# Redesigning a minibinder against the ribonuclease P protein component

The target is the ribonuclease P protein component from Termititenax.

Target sequence: MLKTLTRQSDFQTVYETGRKQVSRSFVLFYLPHAEFRYAVVASKKTIGNAVHRNRAKRLLRELVRSTAAPLLSGRQAGYLTLVARAAVLKTGLEQMKEELAKCLKNWLSD

Starting binder sequence: QDEDDFDSLFSGRIERVFARQADFAAQLEDYGERNGPAARRALAKKLRAEMRRVLRANGFPVPKRLRAFGFDD

Every structure here, and every gain, loss or tie in binding, is computed rather than measured.

## Round 1: Phe10 to Tyr

Binder Phe10 lies in a loop and rests against target Gln8. The Tyr variant should bind about as well as the starting design, which remains the reference, the best design so far. Tyr10 meets a different patch, target Phe11, Ala39, Val40 and Val41, apparently trading one resting place for an equivalent one.

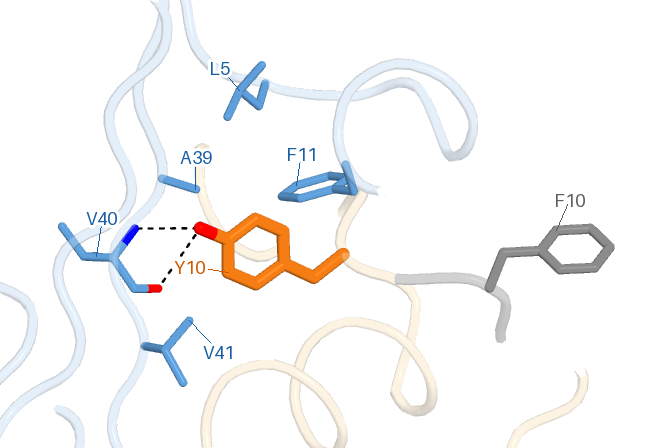
Phe10 to Tyr, with the old side chain gray, the new one orange, and target Leu5, Phe11, Ala39, Val40 and Val41 blue. Only one of the repeated predictions is pictured each time, with dashes for its possible hydrogen bonds; only those that persist from model to model count as bonds in the text.

## Round 2: Leu9 to Gly

Leu9, in the same binder loop, has no lasting contact with the target. For the Gly variant, predicted affinity improves, and it becomes the reference.

Gly9 makes no steady contact either, but the pose shifts: binder Phe6 reaches target Ala42 and Ser43, and binder Phe10 reaches target Arg7. Glycine's backbone freedom may let the loop settle more comfortably.

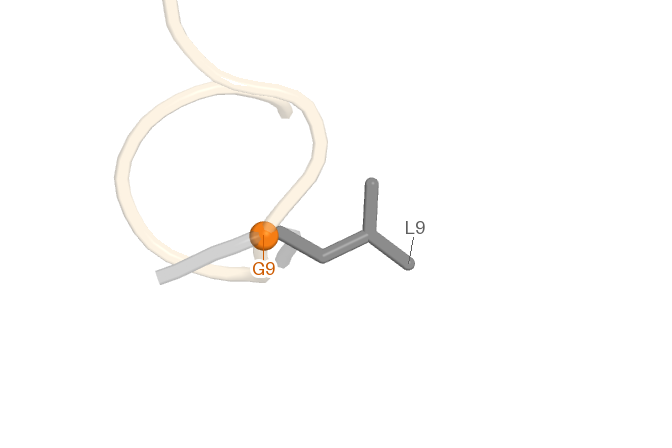
Leu9 to Gly, with no target residue near enough to draw.

## Round 3: Pro61 to Tyr and Arg67 to His

Let's consider two loop substitutions together. Binder Pro61 touches target Gln12 and forms a backbone hydrogen bond to target Tyr15, while binder Arg67 leans on target Thr17. The pair hurts predicted binding and is dropped.

Tyr61 only grazes the target, His67 holds no contact, and the binder moves. Losing proline's rigidity could matter, but either substitution may be responsible.

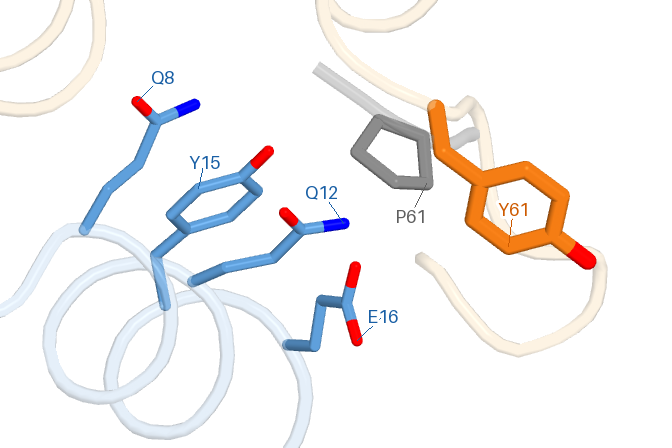
Pro61 to Tyr beside target Gln8, Gln12, Tyr15 and Glu16.

## Round 4: Leu55 to Asn

Leu55, in the binder's second helix, sits against target Tyr15. Asn here registers as a predicted regression from the reference. It still touches Tyr15 and even adds a hydrogen bond to it. A polar amide must shed water to be buried, so that bond probably fails to repay the loss of leucine's hydrophobic surface.

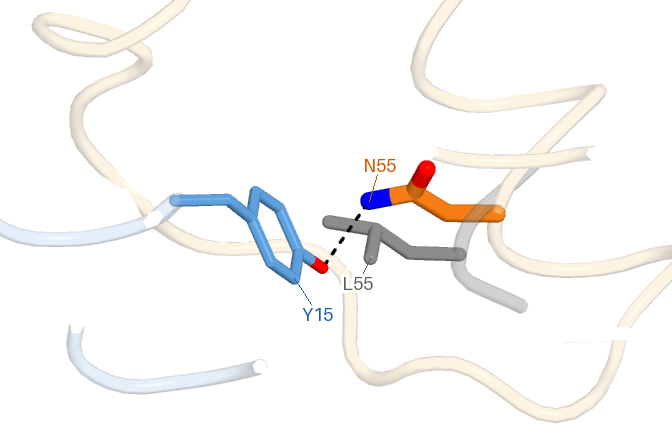
Leu55 to Asn beside target Tyr15.

## Round 5: Ala26 to Tyr

Ala26, in the binder's first helix, just brushes target Val22 and Arg85. The Tyr variant should bind less tightly than the reference. The new ring lies against Arg85, and binder Asp30 loses its salt bridge to that arginine. The added bulk seems to displace a useful charge pair.

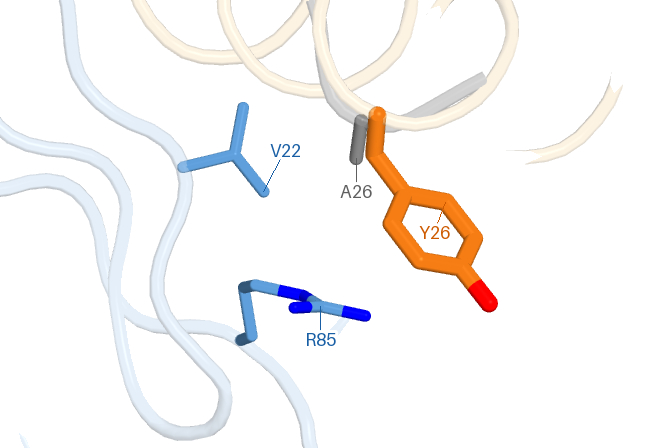
Ala26 to Tyr beside target Val22 and Arg85.

## Round 6: Arg65 to Ile

Binder Arg65 is a loop residue in faint contact with target Glu16. With Ile, computed affinity declines. Ile65 finds no stable partner, and the pose shifts, separating binder Val17 from target Phe11. Arginine may have offered a loose attraction to Glu16, or simply suited this loop better than a hydrophobic residue.

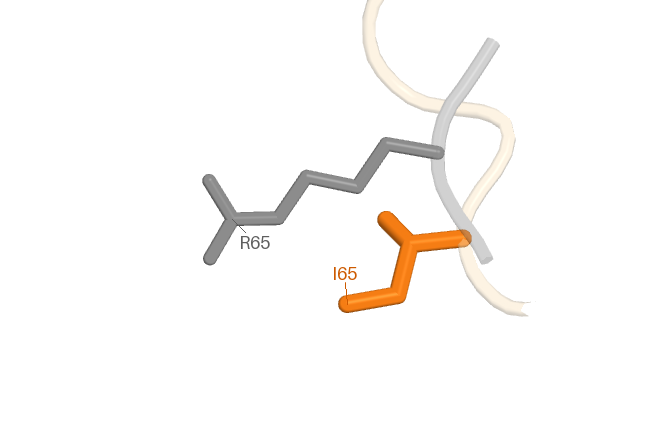
Arg65 to Ile, with no target residue within drawing range.

## Round 7: Ile14 to Ser

Let's turn to Ile14 in the binder's first helix, which presses against target Phe11. Ser hurts predicted binding. It still reaches Phe11, but the binder repositions, and a new salt bridge from binder Asp7 to target Arg61 does not compensate. A small polar group is likely a poorer partner for an aromatic ring than a branched hydrocarbon.

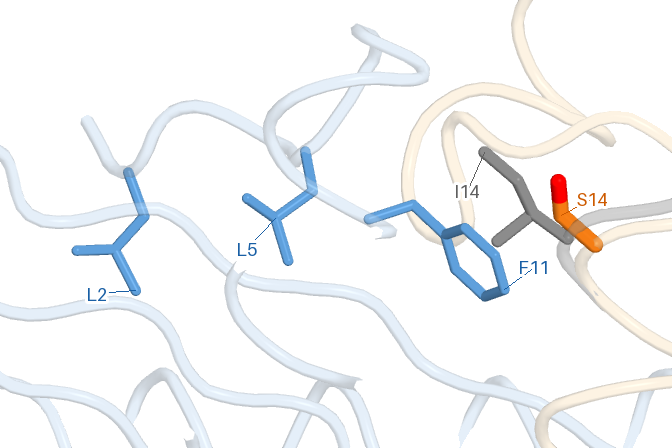
Ile14 to Ser near target Leu2, Leu5 and Phe11.

## Round 8: Ala25 to Leu

Binder Ala25, further along the first helix, touches target Lys20. Leu is a predicted improvement on the reference and is carried forward alongside Gly9.

Leu25 keeps the same partner, and its larger side chain plausibly covers more of the lysine's hydrocarbon stem. Elsewhere, binder Val17 and Phe18 gain contact with target Tyr15, and binder Arg40 no longer sits near the like charge of Lys20.

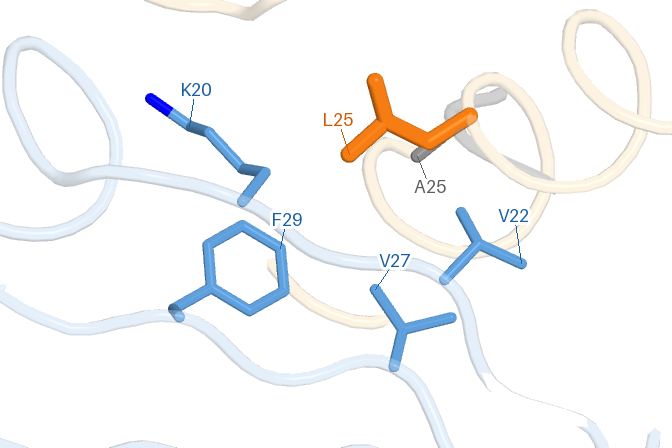
Ala25 to Leu among target Lys20, Val22, Val27 and Phe29.

## Round 9: Gln21 to Met and Ala26 to Phe

In the first helix, binder Gln21 hydrogen-bonds to the backbone of target Tyr15 and touches target Phe29, while binder Ala26 skims target Val22 and Arg85. The double variant is expected to bind less tightly than the reference.

Met21 contacts both aromatic residues but loses the hydrogen bond. Phe26 settles on Arg85, and the salt bridge from binder Asp30 disappears, as it did with Tyr26. Either loss could contribute.

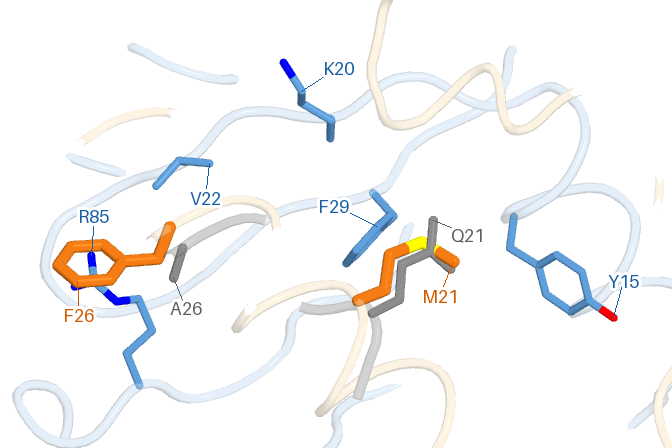
Gln21 to Met and Ala26 to Phe with target Tyr15, Lys20, Val22, Phe29 and Arg85.

## Round 10: Leu25 to Trp

Binder Leu25 lies along target Lys20. For the Trp variant, modelled affinity declines. Trp25 still touches that lysine, but the backbone hydrogen bond from binder Ala68 to it is lost. The indole may be too bulky to fit without disturbing its neighbours.

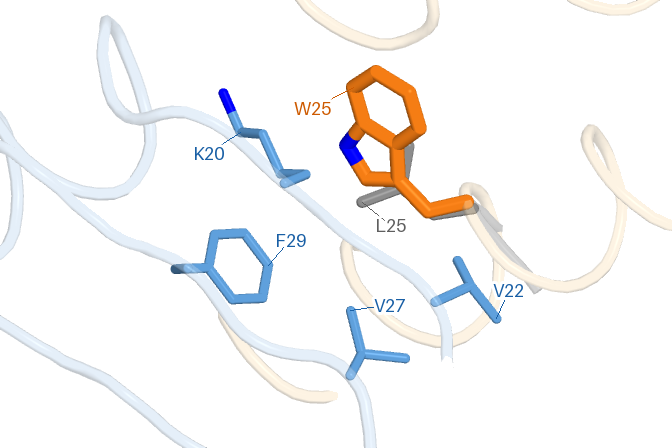
Leu25 to Trp among target Lys20, Val22, Val27 and Phe29.

## Round 11: Phe69 to Tyr

Let's look at binder Phe69, a loop residue resting on target Tyr15 and Glu16. Tyr leaves predicted binding essentially unchanged, so the reference keeps Phe. Both contacts survive, suggesting that the ring does the work and the hydroxyl adds little.

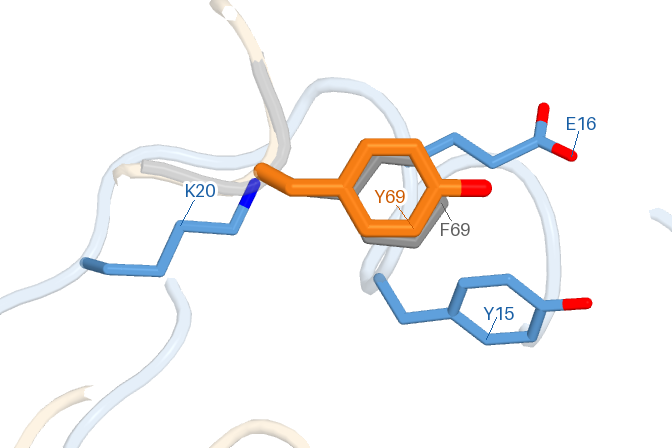
Phe69 to Tyr near target Tyr15, Glu16 and Lys20.

## Round 12: Leu25 to Val

Binder Leu25, against target Lys20, is now shortened to Val. The prediction is no real change from the reference, and Leu stays. Val25 keeps the lysine contact. Taken with Ala and Trp, this points to a preference for a medium-sized aliphatic side chain.

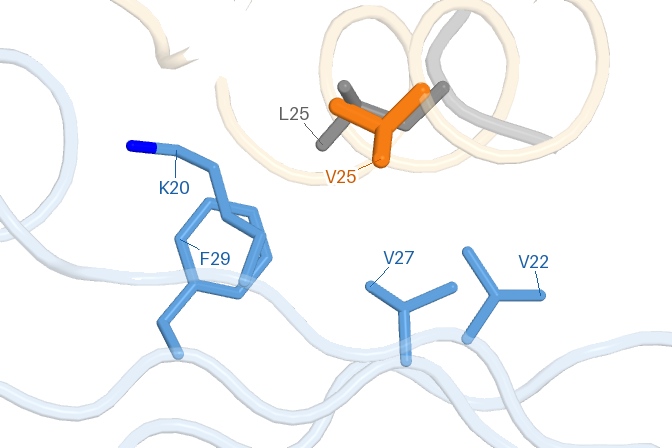
Leu25 to Val among target Lys20, Val22, Val27 and Phe29.

## Round 13: Phe10 to Glu

In the current reference, binder Phe10 touches target Gln8 and Phe11. The Glu variant should bind about equally well, and is not adopted. Glu10 retains only the Gln8 contact. Since both Tyr and Glu are tolerated, this loop position seems to depend little on side-chain chemistry.

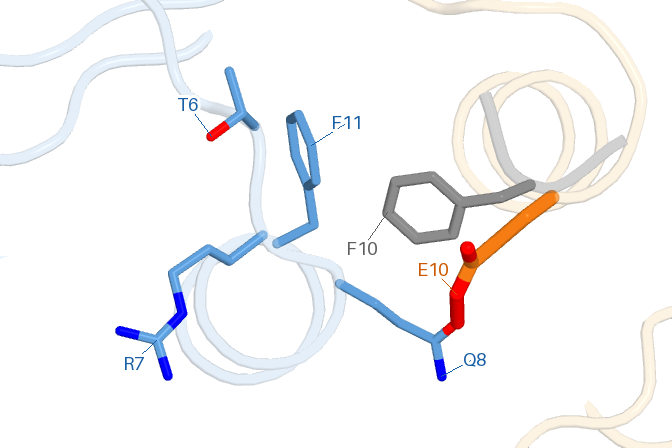
Phe10 to Glu near target Thr6, Arg7, Gln8 and Phe11.

## Round 14: Glu29 to Lys and Ala68 to Arg

Binder Glu29, in the first helix, touches target Val22, and binder Ala68, in a loop, makes a backbone hydrogen bond to target Lys20. For the double variant, predicted affinity improves, and both substitutions join the reference.

Lys29 stays on Val22, while Arg68 keeps the hydrogen bond and adds contact with target Thr17. That contact may help, but neither substitution is tested alone. Binder Phe6 leaves target Ala42 and Ser43, so those contacts from round 2 appear dispensable.

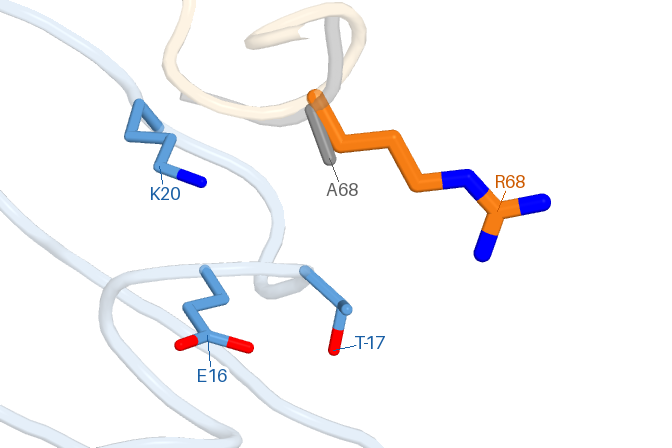
Ala68 to Arg beside target Glu16, Thr17 and Lys20.

## Round 15: Phe18 to Val and Leu25 to Trp

Let's take two first-helix positions. Binder Phe18 nestles among target Phe11, Val14, Tyr15, Phe29 and Thr81, and binder Leu25 now touches target Lys20 and Phe29. Together, the substitutions hurt predicted binding severely.

Val18 reaches only Phe11 and Tyr15, and Trp25 only Lys20. An underfilled pocket around position 18 is a likely contributor, though Trp25 was already unfavorable alone and the two effects cannot be separated here.

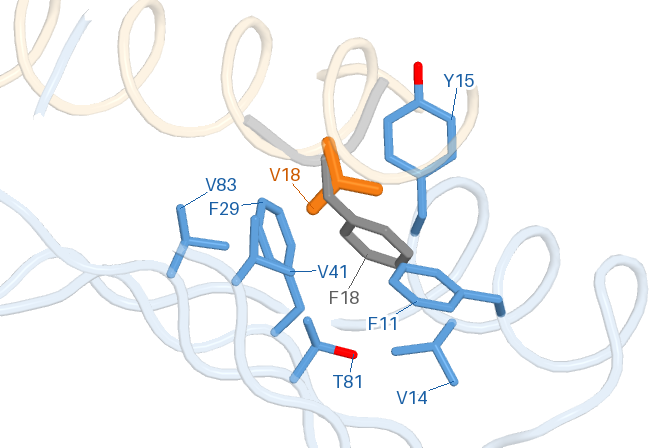
Phe18 to Val among target Phe11, Val14, Tyr15, Phe29, Val41, Thr81 and Val83.

## Round 16: Arg13 to Tyr

Binder Arg13, early in the first helix, makes only glancing contact with target Gln8. Tyr here is a large predicted regression from the reference. It has no steady partner on the target, and the contacts do not explain so large a drop.

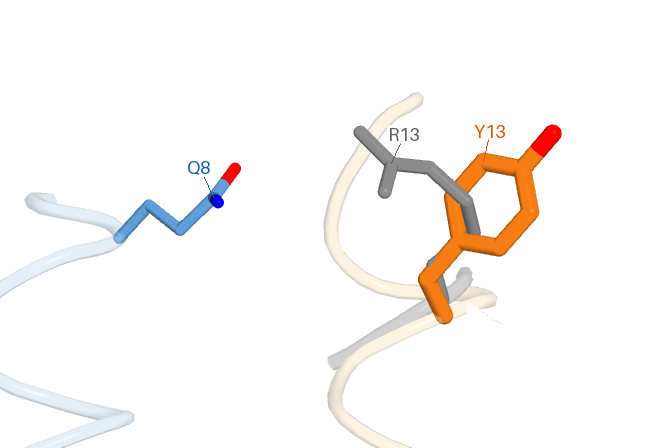
Arg13 to Tyr near target Gln8.

## Round 17: Asp4 to Ile and Phe10 to Tyr

In the binder's opening loop, Asp4 now has no lasting target contact, and Phe10 rests on target Phe11. The double variant should bind less tightly than the reference.

Binder Ile4 and Phe6 move onto Phe11, while Tyr10 disengages. This rearrangement may be unfavorable. Tyr10 was neutral in round 1, but on a different background, so the blame remains uncertain.

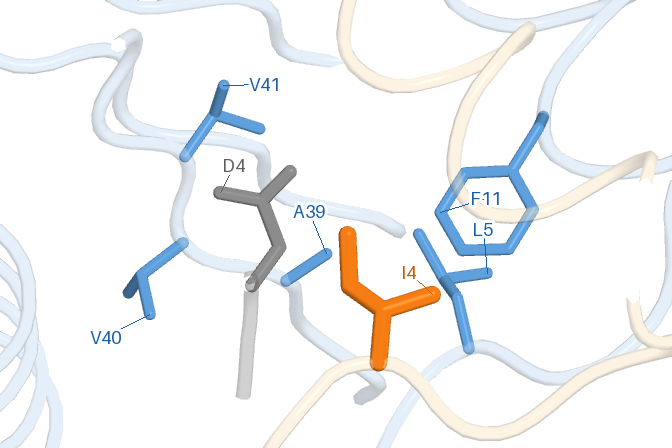
Asp4 to Ile near target Leu5, Phe11, Ala39, Val40 and Val41.

## Round 18: Arg20 to Thr

Binder Arg20, in the first helix, sits close to the like charge of target Lys45. For the Thr variant, predicted affinity falls sharply. Thr20 removes the apparent repulsion and makes no steady contact, so the contacts leave the result unexplained. One possibility is that threonine, a poorer helix former, unsettles the binding helix.

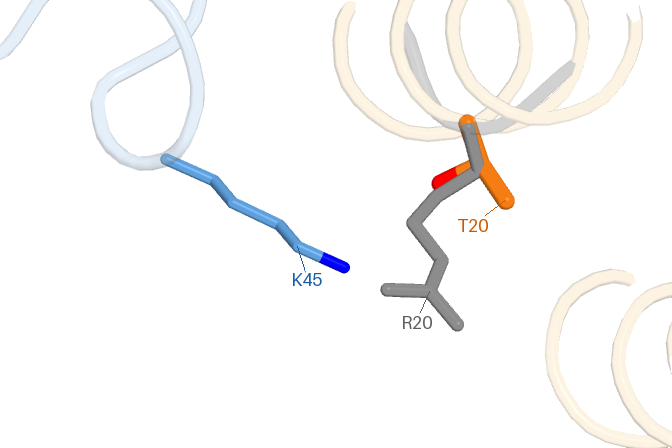
Arg20 to Thr near target Lys45.

## The final design

The best design is the reference from round 14, carrying Leu9 to Gly, Ala25 to Leu, Glu29 to Lys and Ala68 to Arg. It is predicted to bind far better than the starting design, and its interface is modelled with confidence.

Final binder sequence: QDEDDFDSGFSGRIERVFARQADFLAQLKDYGERNGPAARRALAKKLRAEMRRVLRANGFPVPKRLRRFGFDD

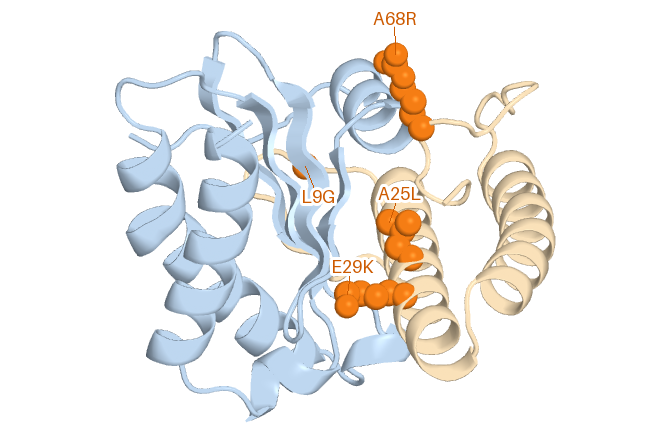
The final complex, with the target pale blue, the binder pale orange, and side chains that differ from the start as orange spheres.

## What this target wants from a binder

The predictions favor a hydrophobic helix face laid across target Phe11, Tyr15 and Phe29. Binder Phe18 supplies a large ring at its centre, flanked by Ile14, Val17 and Ala22, while binder Leu55 and an aromatic residue at 69 help cover target Tyr15. Binder position 25 does best with a medium aliphatic side chain, Leu or Val, against target Lys20.

Around this core, the favored design keeps three polar links: binder Gln21 to the backbone of target Tyr15, the backbone of binder residue 68 to target Lys20, and binder Asp30 to target Arg85, with a small residue at binder position 26 leaving room. The predictions also favor Gly9 in the binder, and Lys29 with Arg68 as a pair, while position 10 is tolerant.

They argue against polar replacements such as Ser14 or Asn55, aromatic rings at 26, Trp at 25 and, probably, a smaller side chain at 18. Binder Arg13, Arg20 and Arg65 are also best retained: their contacts look unimportant or even unfavorable, yet the one replacement tried at each lowers predicted binding.